The starting design is a 77-residue minibinder that lays its second and third helices across a mostly helical face of ribonuclease VapC from Polaromonas sp. Every structure and binding effect described here is computed, not measured.

Target sequence: MKLVDTCIWIEVTSDTATGQAYKRLLNEPHKLMISTMVVYELRKWLARHMESEAADELMTLVLTAYVVEPTSTIALQAAELSRAHKLHAMDALIYATALEHDAELVTCDAHFKDLPQVDYTAKAK

Starting design: MPRITRERFAELERELREALRRSRSRDPILRNNARQLLRILYLWRQRLDERGRVSPAAAELAFRFFEAIAEELRREQ

Predicted starting complex, target first:
Amino acid sequence: MKLVDTCIWIEVTSDTATGQAYKRLLNEPHKLMISTMVVYELRKWLARHMESEAADELMTLVLTAYVVEPTSTIALQAAELSRAHKLHAMDALIYATALEHDAELVTCDAHFKDLPQVDYTAKAK
Amino acid sequence: MPRITRERFAELERELREALRRSRSRDPILRNNARQLLRILYLWRQRLDERGRVSPAAAELAFRFFEAIAEELRREQ
């Protein structure tokens, strides 16, 4: 299972050059997870960058992925990960969700670059 | 990218429904992916019937999900 971070969804939904590299993840949609924290961040980003109807269309498709909700266990783990790795709150929650579900975090956010269970790919400029 | 037409969405809907019916897969995530995509294809076909639009980005993503889900369902016929 792969938990897909907000920045990856942005690249894929914007059809960027970087997004094309990530489109291979879509070949196995039954292996994709999305946390509700990513749902929140992605919907906010789409609302600022496109028409509401297009944002809703893209979110409807993204939500076909396996949606994972936060738990108290995830929140407690995120608090420790935030301290240990100097992650901002949202990033720590997303990472804790991936660890709790034994999923690989797929991201282009350099804050995760050297952390275990992370598939990091730098964005193409 | 395939055309963004009512007829194309109707075709994909029929193909996905058939793949889901014939599949021996018991994977609840895969079957839920297929059911959700079927609902999306139906709703967007209805929108096109009413002279609405589906954005090219959304259509492209839907076509890729269709290809992947249908292929996976057929793998276990």

Binder I40, W44, L61, A62 and F65 gather around target L61. Toward one end of the interface, binder R47 and S55 make polar contacts with target E57. At the other, binder I29, L30, A68, I69 and E72 cover target P29 and H30. This design is the initial running best, and edits carry forward only when they improve the prediction.

The first design makes N33D in helix 2, where asparagine hydrogen-bonds to the backbone of target H30 and T64. When the edit is modeled, the complex is greatly destabilized, and no reliable pose emerges. Aspartate cannot donate hydrogen bonds as the amide does, and probably sets a negative charge against backbone carbonyls.

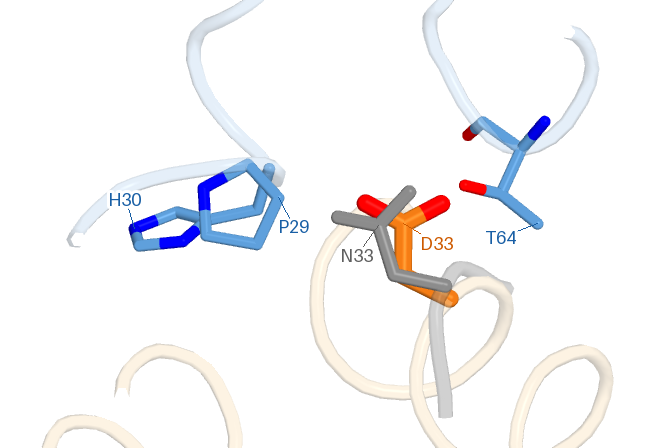
N33D beside target P29, H30 and T64, with the old side chain gray, the new one orange and target residues blue. In every panel, a dashed line is a polar contact in that particular model; a bond that most other predictions lack is treated as absent in the text.

L61Y replaces a helix 3 leucine that rests against target L26 and L61. The variant's predicted grip is far looser than before. Its placement becomes uncertain, perhaps because a bulky ring with a polar tip fits this hydrophobic patch poorly.

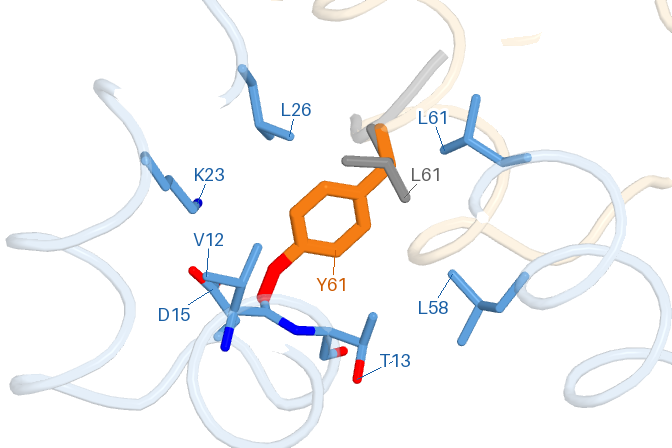
L61Y among target K23, L26, L58 and L61.

E72N changes a helix 3 glutamate lying against target H30. Predicted binding improves greatly, and this design becomes the running best. Asparagine keeps that contact and adds a hydrogen bond to the backbone of target N27, the likely source of the gain.

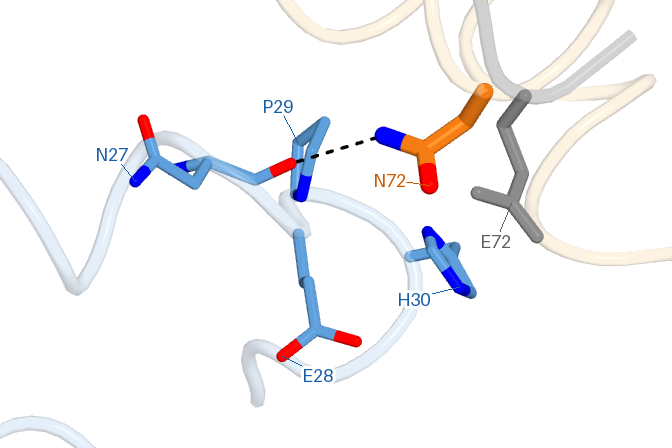
E72N beside target N27, P29 and H30.

L37M alters a helix 2 residue that only grazes target L61, while A62W enlarges a helix 3 residue already against it. The modeled complex is strongly destabilized. Both new side chains touch target L61, and methionine also reaches target T64. The added contacts do not explain the loss, though crowding is possible.

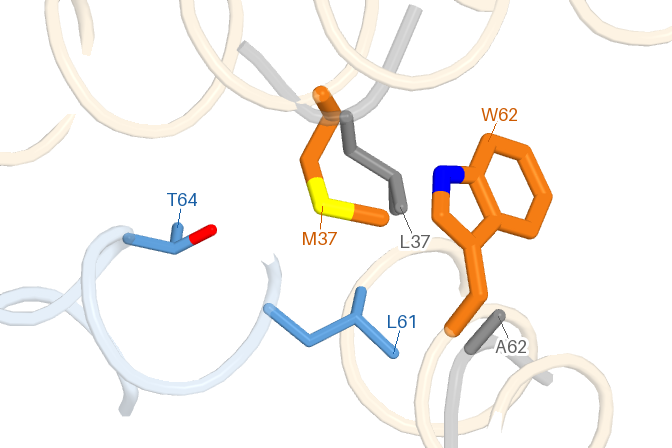
L37M and A62W near target L61 and T64.

R47T removes a helix 2 salt bridge to target E57, and A62L enlarges the alanine on target L61. The predicted grip is tighter, so both edits join the running best. Threonine makes no lasting contact, but binder R51 takes over the bridge, and binder W44 gains target T60. Leucine may fill the space beside target L61 better, although neither edit can be credited alone.

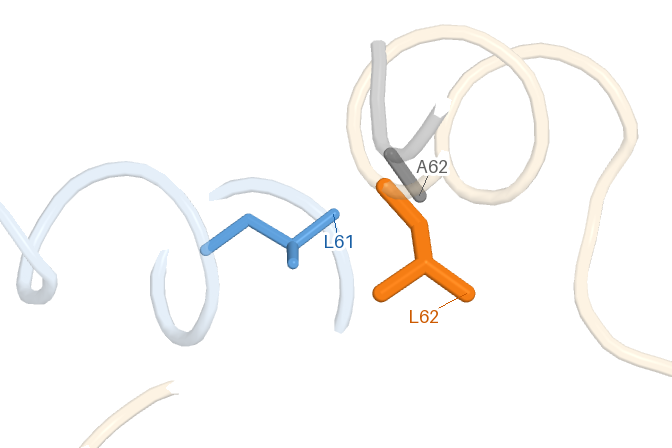
A62L against target L61.

W44F shrinks a helix 2 ring spanning target E57, T60 and L61, and N72Q lengthens the amide bonded to target N27. Computed binding falls sharply. Phenylalanine misses target T60, while glutamine stays on target H30 but loses the backbone bond. Either loss could be responsible.

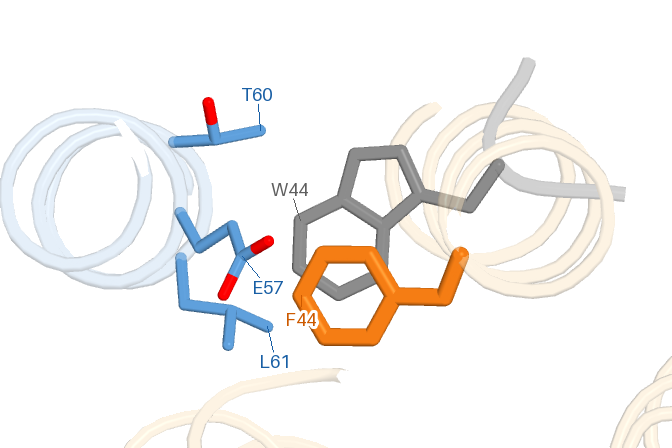
W44F beside target E57, T60 and L61.

D27E extends a loop residue that brushes target H30, and A58I enlarges a helix 3 alanine against target E57. In the model, the complex is severely destabilized and has no dependable arrangement. A branched side chain may not fit at binder position 58, but the two effects cannot be separated.

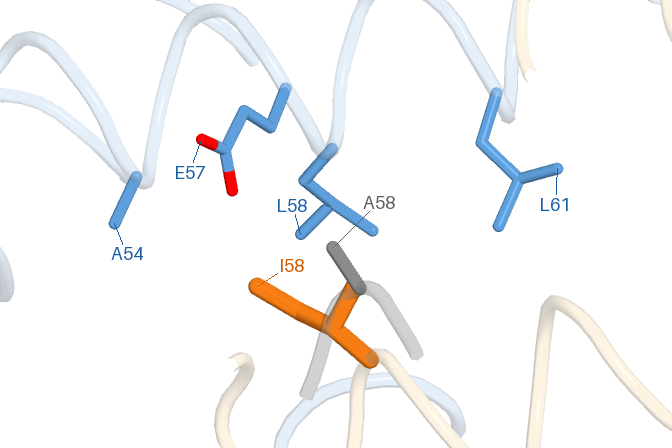
A58I among target A54, E57, L58 and L61.

F65G strips away the helix 3 ring that touches target L26, P29 and L61. The expected grip is much looser, with no trustworthy pose. Glycine probably leaves a hydrophobic cavity and may also weaken the helix.

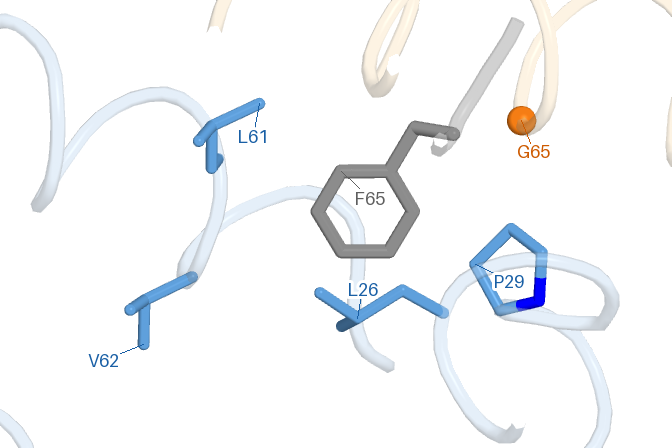
F65G near target L26, P29 and L61.

I29L reshapes a helix 2 residue on target M1, H30 and Y66, and L62V shortens the leucine on target L61. Predicted binding is greatly reduced. Both positions keep their partners, but binder W44 loses target T60 and binder S55 loses target A54, suggesting that altered branching shifts the fit.

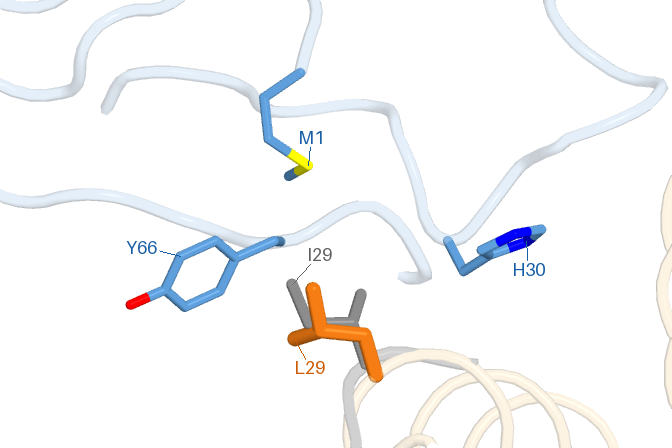
I29L against target M1, H30 and Y66.

D27R reverses the loop charge at the fringe of target H30, and Q36E charges a helix 2 glutamine that now only skims target L63 and T64. When the pair is modeled, the complex is destabilized. Arginine hydrogen-bonds to target H30 and glutamate settles against target T64. The cost of partly burying an unpaired charge may outweigh these contacts.

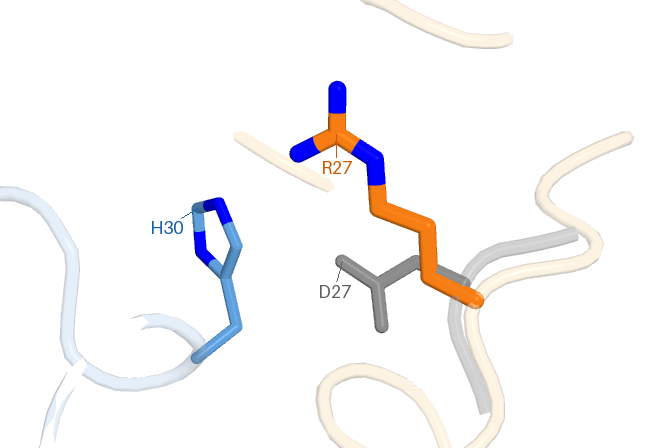
D27R beside target H30.

N32R changes a helix 2 residue with no persistent target contact. The predicted grip is about as tight as before, and the edit is not kept. Arginine only brushes the target stretch from L63 to V67, apparently too lightly to matter.

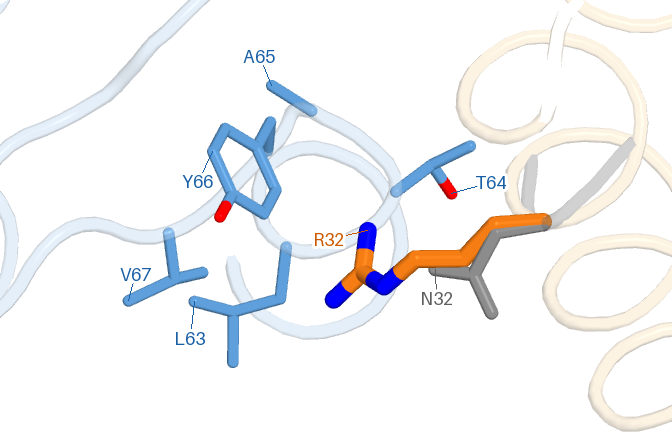
N32R near target L63 through V67.

L30V shortens a helix 2 contact with target H30, and I69V a helix 3 contact with target P29. Computed binding drops steeply. Both valines retain those partners, yet contacts with target A54, L58 and T60 are lost elsewhere. The smaller side chains may seat the binder differently.

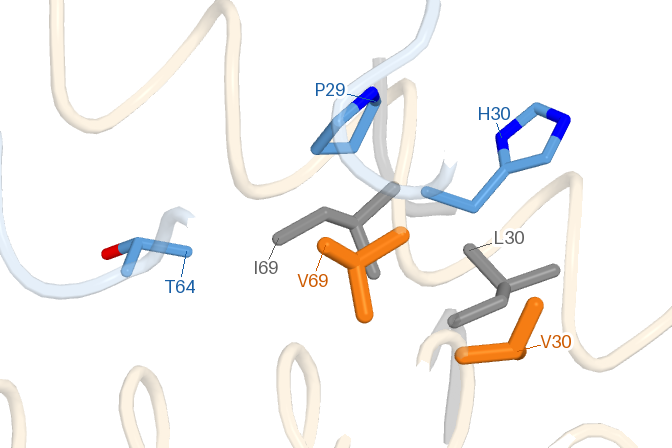
L30V and I69V near target P29, H30 and T64.

A68R puts a long, charged side chain where a helix 3 alanine meets target N27 and P29. The modeled complex is heavily destabilized. The binder adopts a different pose, with arginine forming salt bridges to target E53 and E57, probably because the original site cannot accommodate it.

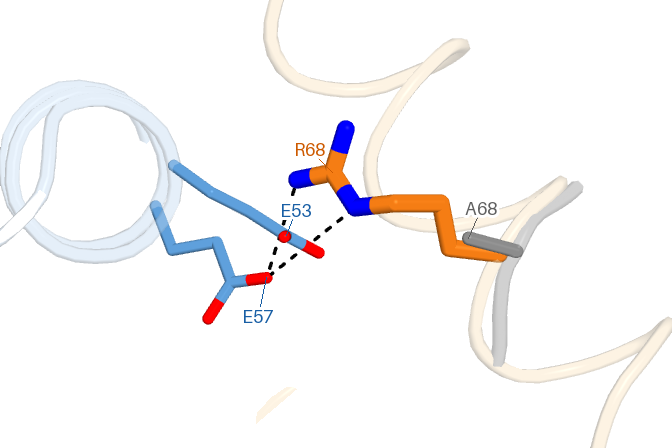
A68R with target E53 and E57, the old binder laid onto the new pose.

Q36M replaces the glutamine skimming target L63 and T64, and A57I enlarges a helix 3 alanine on target L58. The variant's predicted grip is looser. Methionine sits more closely on the same residues, while isoleucine meets target T13 and D15 instead. Binder S55 loses a hydrogen bond to target E57, which may contribute.

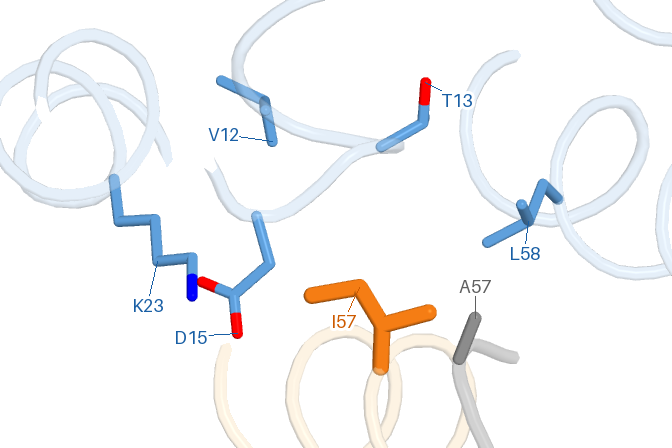
A57I among target T13, D15 and L58.

A57P changes that same alanine on target L58, and F65L trims the ring on target L26, P29 and L61. Predicted binding improves, and both edits enter the running best. Proline keeps target L58, leucine holds only target L61, and binder Q36 regains its backbone bond to target L63. Proline may steady the start of helix 3, while leucine apparently supplies bulk that glycine lacks. Their separate contributions are unknown.

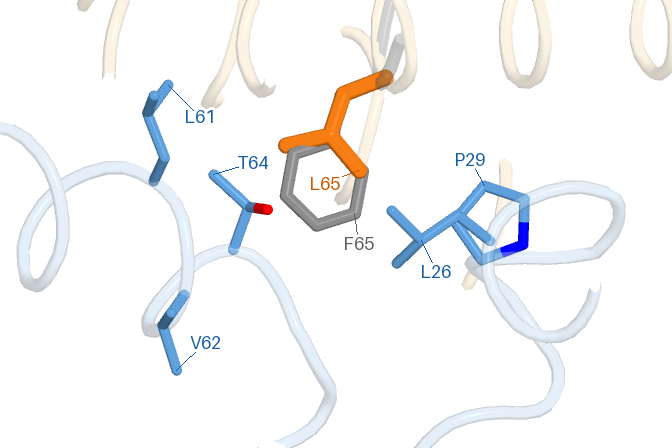
F65L near target L26, P29 and L61.

I69L rearranges the side chain resting on target P29. When it is modeled, the complex is essentially unaffected, and isoleucine stays. Leucine makes the same contact, suggesting that either shape serves at this size.

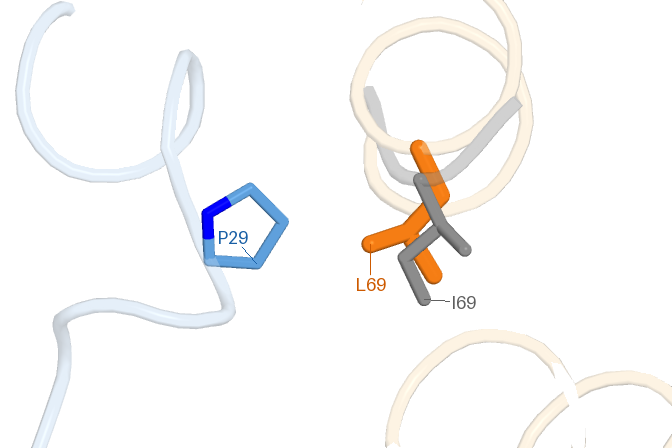
I69L against target P29.

R51L replaces the helix 2 arginine now paired with target E57. The computed grip is looser than before. Leucine finds no stable partner on the target, so the lost salt bridge is the likely cause.

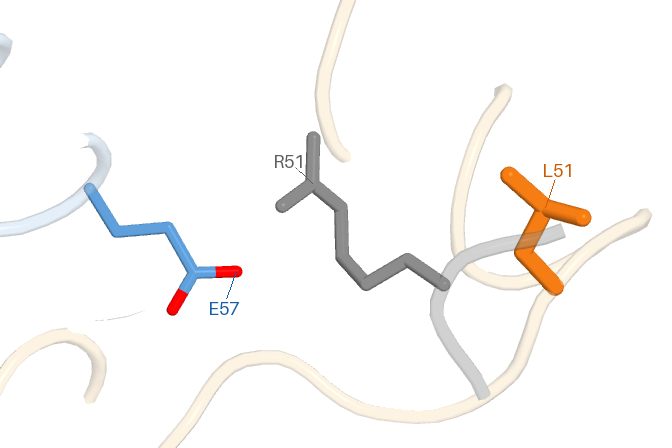
R51L near target E57.

Q36D changes the glutamine that bonds to the target L63 backbone and touches target T64, while R51T removes the bridge to target E57. Predicted binding is much reduced, and the pose becomes unreliable. Both polar links are probably lost, and aspartate may also repel backbone carbonyls.

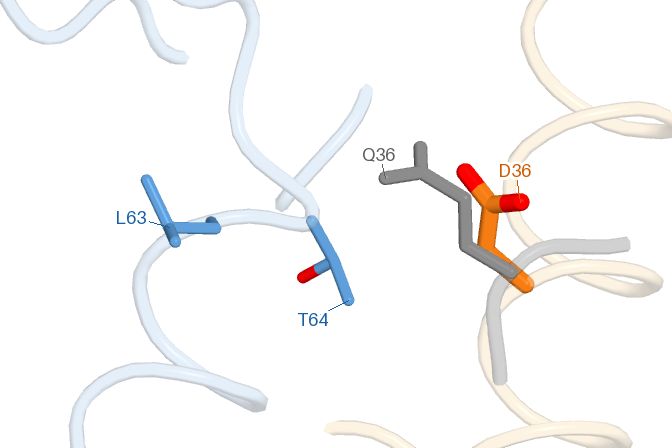
Q36D beside target L63 and T64.

The best design overall carries R47T, A57P, A62L, F65L and E72N. It is predicted to bind far better than the start, with a confidently modeled interface.

Final design: MPRITRERFAELERELREALRRSRSRDPILRNNARQLLRILYLWRQTLDERGRVSPPAAELLFRLFEAIAENLRREQ

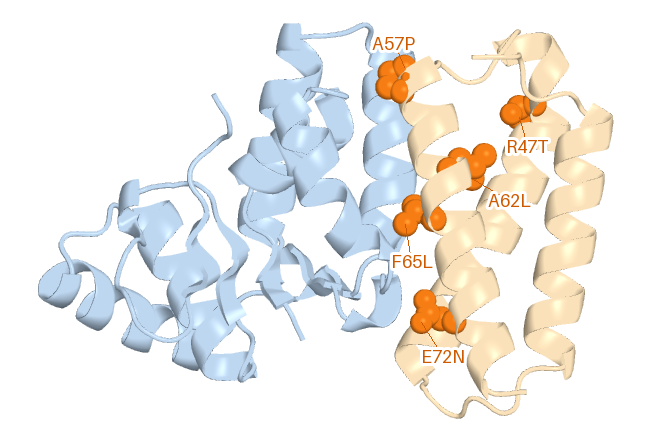
The final complex, with the target pale blue, the binder pale orange and side chains that differ from the start as orange spheres.

The predictions favor a closely fitted hydrophobic cluster around target L61, built from binder I40, W44, L61, L62 and L65. Binder position 65 needs bulk but apparently no ring, and tyrosine is disfavored at 61. Binder I29, L30 and an isoleucine or leucine at 69 cover target P29 and H30, with a small residue at 68. Proline at binder 57 and alanine at 58 suit the start of helix 3, though that evidence comes from paired edits.

Around this cluster, the predictions favor neutral amides facing the target backbone, at binder N33, N72 and probably Q36, with binder S55 and an arginine engaging target E57. They argue against acids at those amide positions, and against removing the arginine unless another can take its place. Extra contacts alone are a poor guide, since several designs that add them are predicted to bind worse.